The chemical problem at this site on an archaeal 2-phosphosulfolactate phosphatase was how to cover a greasy, mostly helical surface ringed by charges. The target's V169, V172, L175, L181, L193, V196 and L200 offered hydrocarbon to bury, while R83, R166, K176, D187 and E203 needed water or a polar partner. All structures and binding effects here were computed, not measured.

Target sequence: MSSITEIISHGEIGAKNAGRNVVIIDVFRAVPTAITILEQKPSVYYMTSDENNVCSSKPDFVRIGKPFMGSNVHYDAPNSPTRVSEFDLHGQSIIHRTAGCGGCLDGLVDPKNVLLCSISNIEATRFFMDKLGGKWDIIAAGHQGNEPVEEDNLCAKALISEDPIRHVVTNVHRLKNSESLLRFSTDSEEYPLSDVNICLSTEQVSTVILAMKTGNLWKLEVHNK

Starting binder, a 63-residue minibinder: MSEEILREQIEEFIDALENFIKRYSGMDPDDMSEDEILKMEFQLVILEIMGEHLIQLIKKLRQ

The binder laid its second helix along this surface, while its first helix reached the target around residues 187–194. Each variant was compared with the baseline, meaning the best design up to that point.

Variant I49F was predicted to behave as a severely compromised binder. In the second helix, I49 had rested against the target's K176 and L181. Phenylalanine kept both and reached L175, which the binder's F42 stopped touching. The ring may have been too bulky for these surroundings, although the contacts alone did not explain so large a loss.

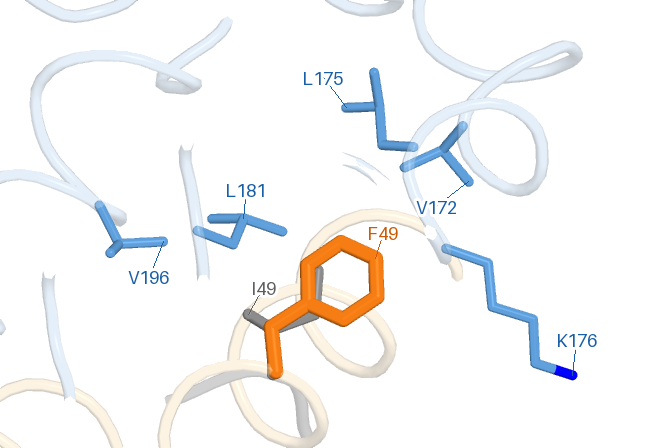
I49F beside target V172, L175, K176, L181 and V196, with the old side chain gray, the new one orange and target residues blue. Here and below, any dashes link polar atoms that lie close in one sampled model; the text counts only contacts that most of the models share.

The binder with I46P was expected to underperform the baseline by a wide margin. I46 had packed against the target's N197 and L200, and with proline there the complex could not be modelled reliably. Proline lacks the backbone NH that a helix needs for hydrogen bonding, so it probably distorted the main binding helix.

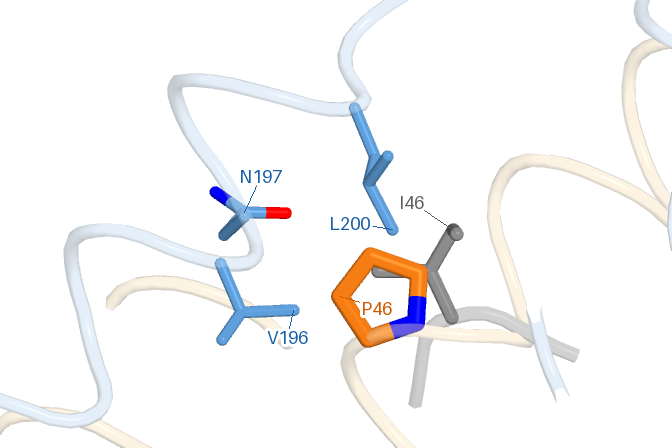
I46P with target V196, N197 and L200.

I49V likely made the binder looser than the baseline. Valine still touched the target's K176 and L181, just as isoleucine had. Being one carbon shorter, it presumably filled the space less completely and buried less hydrophobic surface.

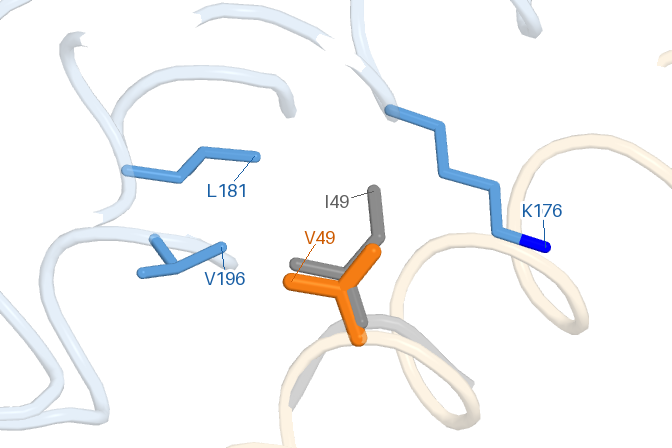
I49V with target K176, L181 and V196.

Predicted affinity after V45L stood far below that of the baseline. Leucine met the same target residues as valine, V172 and K176, but the binder's I49 lost its contact with K176. Positions 45 and 49 lie one helical turn apart, so the longer side chain may have crowded its neighbor. The starting design remained the baseline.

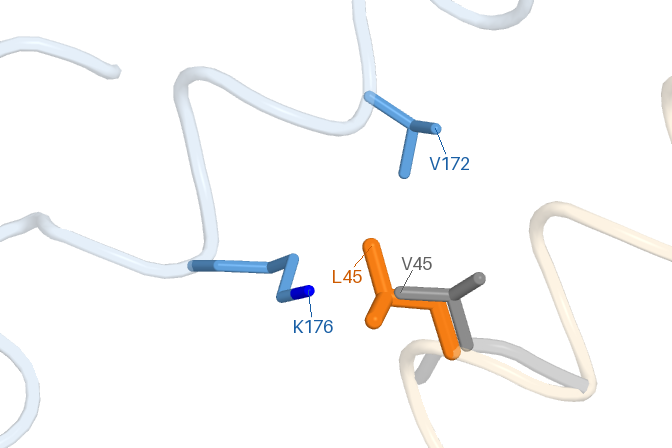
V45L with target V172 and K176.

The variant combining Q56K and K59E behaved in the calculations as an improved binder. Both changes lay near the end of the second helix, where residue 56 only grazed the target's S185 before and after, and residue 59 had no lasting target contact. Lysine might have suited the nearby acidic loop, or paired with E59 to steady the helix. Contacts also shifted at the binder's N-terminus, where M1 replaced S2 in hydrogen bonding to the target's D187. Neither change could be credited alone, and both were carried forward.

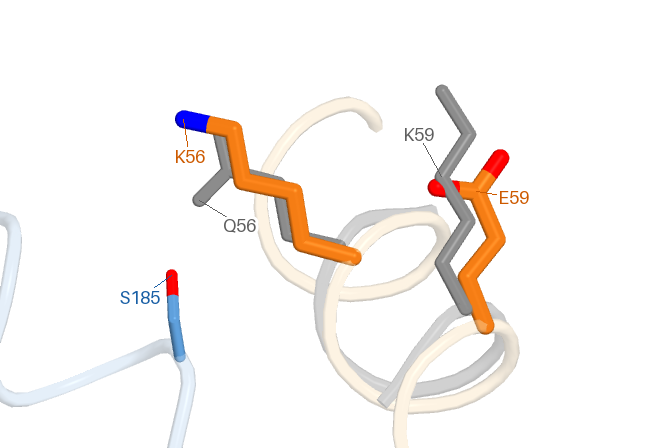
Q56K and K59E, with target S185.

On this new baseline, the binder with I49F was predicted to fall far short. The ring again added the target's L175 to K176 and L181, while the binder's V45 lost its contact with K176. Together with V45L, this suggested that positions 45 and 49 competed for limited room.

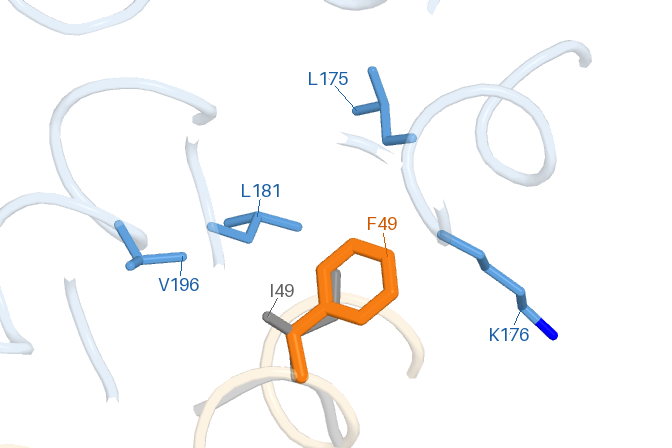
I49F with target L175, K176, L181 and V196.

E12S likely made the binder neither tighter nor looser, and was not kept. In the first helix, E12 had hydrogen bonded to the backbone of the target's L193 and S194 and leaned on S194. Serine gave up those bonds and packed against both residues. The glutamate's bonds may have done little more than repay the cost of drawing its charge out of water.

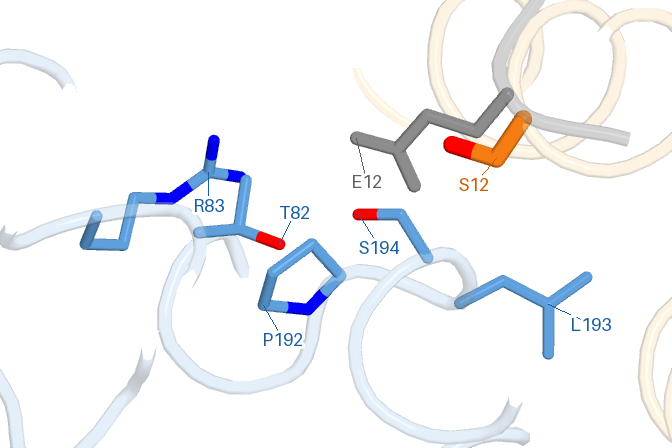
E12S with target T82, R83, P192, L193 and S194.

Computed affinity after E12A stood above that of the baseline. Alanine also traded the backbone hydrogen bonds for packing on the target's L193 and S194, so its contacts did not distinguish it from serine. Its advantage plausibly came from favoring a helix more strongly and having no hydroxyl to desolvate. E12A joined the baseline.

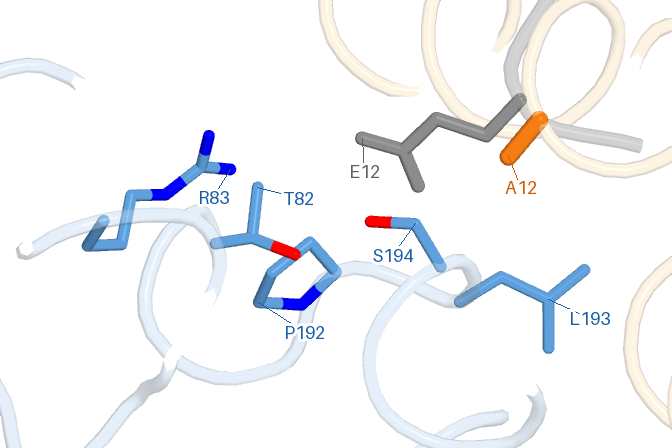
E12A with target T82, R83, P192, L193 and S194.

Variant L38S was modelled as a weakened binder. Early in the second helix, L38 had covered the target's V169 and T170, whereas serine hardly reached V169. The salt bridge from the binder's E34 to the target's R166 also disappeared. A small polar side chain probably left this hydrophobic edge uncovered, and a new hydrogen bond from the binder's E41 to the target's H173 did not make up for it.

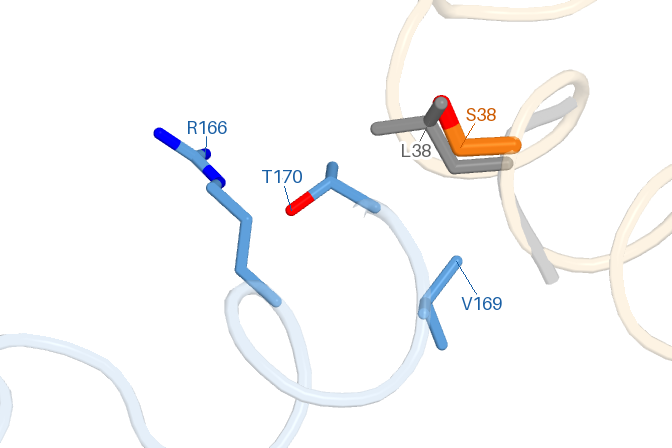
L38S with target R166, V169 and T170.

The binder with M50I was expected to match the baseline. Like methionine, isoleucine packed against the target's L193, V196 and N197, although the binder's Q43 lost its hydrogen bond to N197. This part of the surface appeared to accept either a flexible or a branched hydrophobe of similar size. M50 stayed.

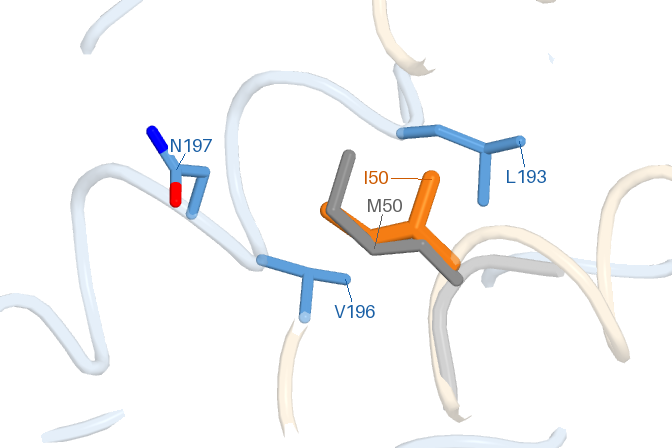
M50I with target L193, V196 and N197.

K39F likely left binding about as tight as in the baseline. K39 had only brushed the target's I165 and V169. Phenylalanine settled onto V169, but the binder's L38 lost that same contact. One hydrophobe seemed simply to have replaced another, and the change was not adopted.

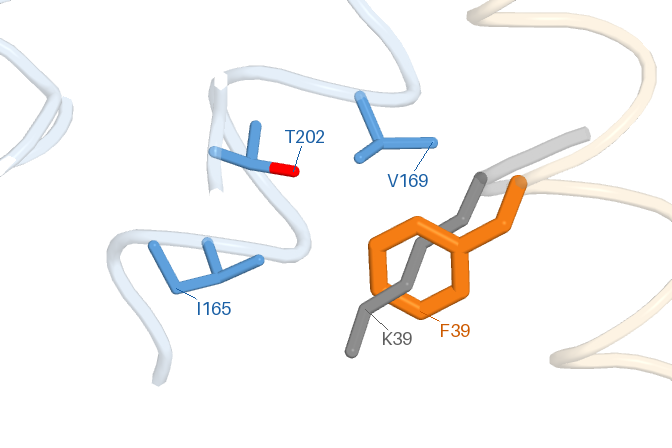
K39F with target I165, V169 and T202.

Predicted affinity after I49K fell far below that of the baseline. No trustworthy bound arrangement emerged, so the new contacts could not be read. Isoleucine had sat against the target's L181 and K176, and lysine there would probably have put a charge into a greasy spot, next to another positive charge.

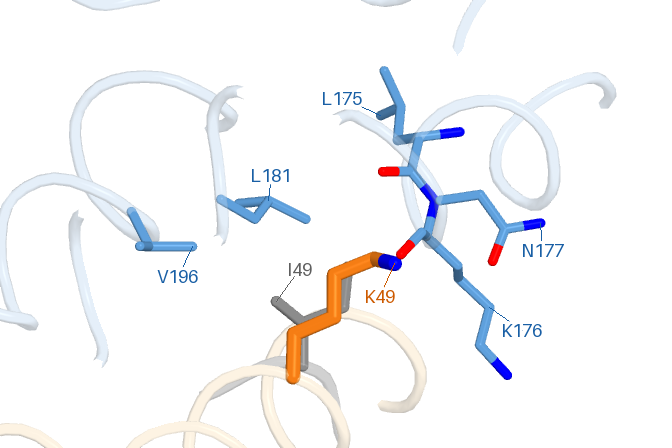
I49K laid onto the earlier design's pose, with target L175, K176, N177, L181 and V196.

Variant H53L was predicted to behave as an improved binder. In the second helix, H53 had packed on the target's L181 and hydrogen bonded to its backbone and to S185. Leucine lost both bonds but packed against L181, S185 and L193, while the binder's K56 and L57 gained contacts with the target's L182, S185 and T186. A nonpolar side chain apparently suited the space between two target leucines better than a partly buried imidazole. H53L was carried forward.

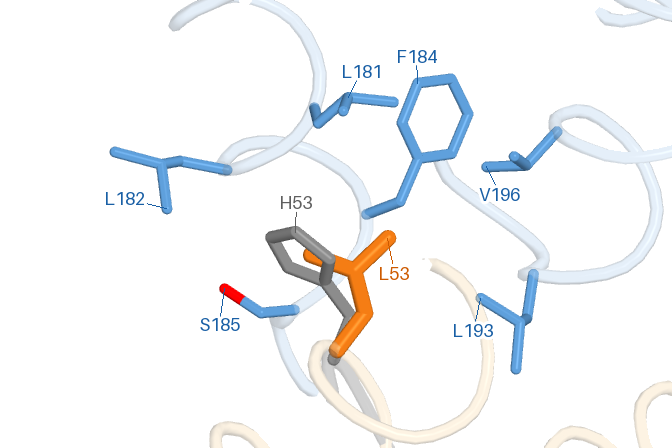
H53L with target L181, L182, F184, S185, L193 and V196.

The binder with V45T and I49F together was expected to perform about as well as the baseline. T45 kept the target's V172 but released K176, which formed a salt bridge with the binder's E52. F49 touched V172, L175 and L200 in addition to isoleucine's partners, K176 and L181. Since I49F alone had twice been very costly in the predictions, threonine may have let the ring settle differently. However, the baseline had also acquired E12A and H53L since then, so the tolerance could not be assigned to V45T. The pair was not kept.

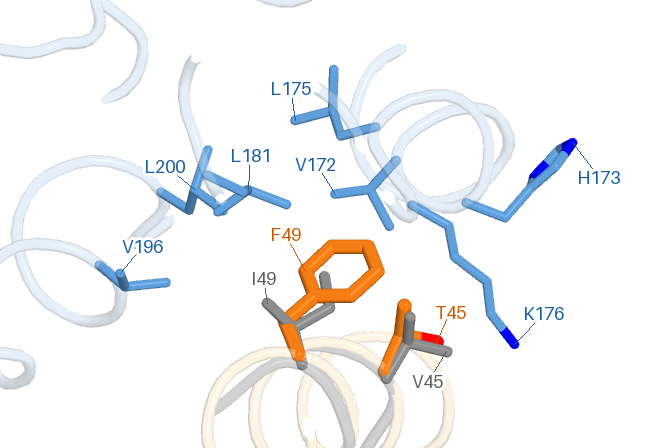
V45T and I49F with target V172, H173, L175, K176, L181, V196 and L200.

I5Q with L44G likely made binding neither tighter nor looser. In the first helix, I5 had packed along the target's D187, S188 and E189, while glutamine only skimmed the last two. Position 44 in the second helix had no persistent target contact as either leucine or glycine. Both positions appeared peripheral, though glycine generally destabilizes helices and opposing effects could have cancelled. The baseline was unchanged.

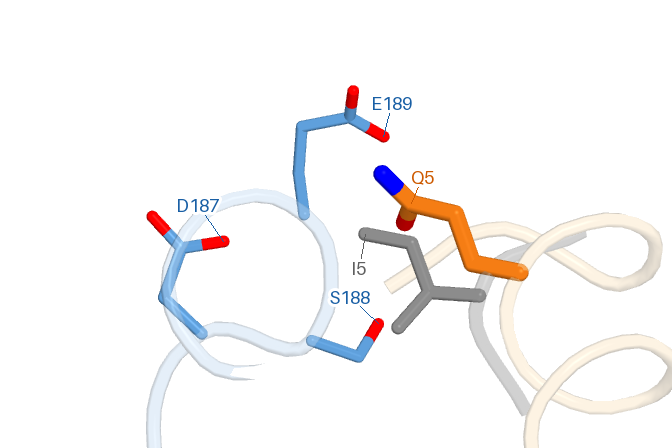
I5Q with target D187, S188 and E189.

The best design overall carried E12A, H53L, Q56K and K59E. It was predicted to bind far better than the starting design, and its interface was modelled with confidence.

Final binder: MSEEILREQIEAFIDALENFIKRYSGMDPDDMSEDEILKMEFQLVILEIMGELLIKLIEKLRQ

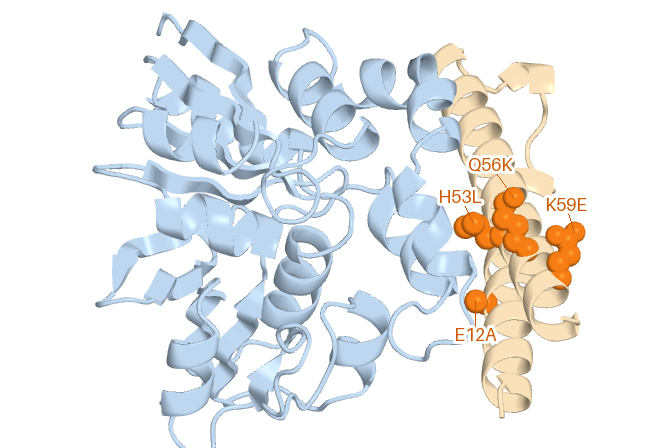
The whole final complex, with the target pale blue, the binder pale orange and side chains that differ from the start as orange spheres.

The predictions favored an unbroken second helix with a closely fitted hydrophobic face. That meant leucine at binder position 38 over the target's V169 and T170, valine at 45 against V172 and K176, and isoleucine at 49 against K176 and L181. It also meant methionine or isoleucine at 50, and leucine at 53 between the target's L181 and L193. The binder's F42 and I46 completed that face, though F42 was never varied and I46 was replaced only by proline.

Away from that face, the predictions favored a small alanine at 12 against the target's L193 and S194, and K56 with E59 as a pair. Salt bridges lined the rim, joining the binder's E8, R23 and E48 to the target's R83, E203 and K176 respectively, and its E34 and D35 to R166, but none was tested directly. The changes to avoid were proline at 46, serine at 38, and a charge or a shorter side chain at 49. Extra bulk at 45 or 49 was also risky, with phenylalanine at 49 breaking even only alongside V45T on a later baseline.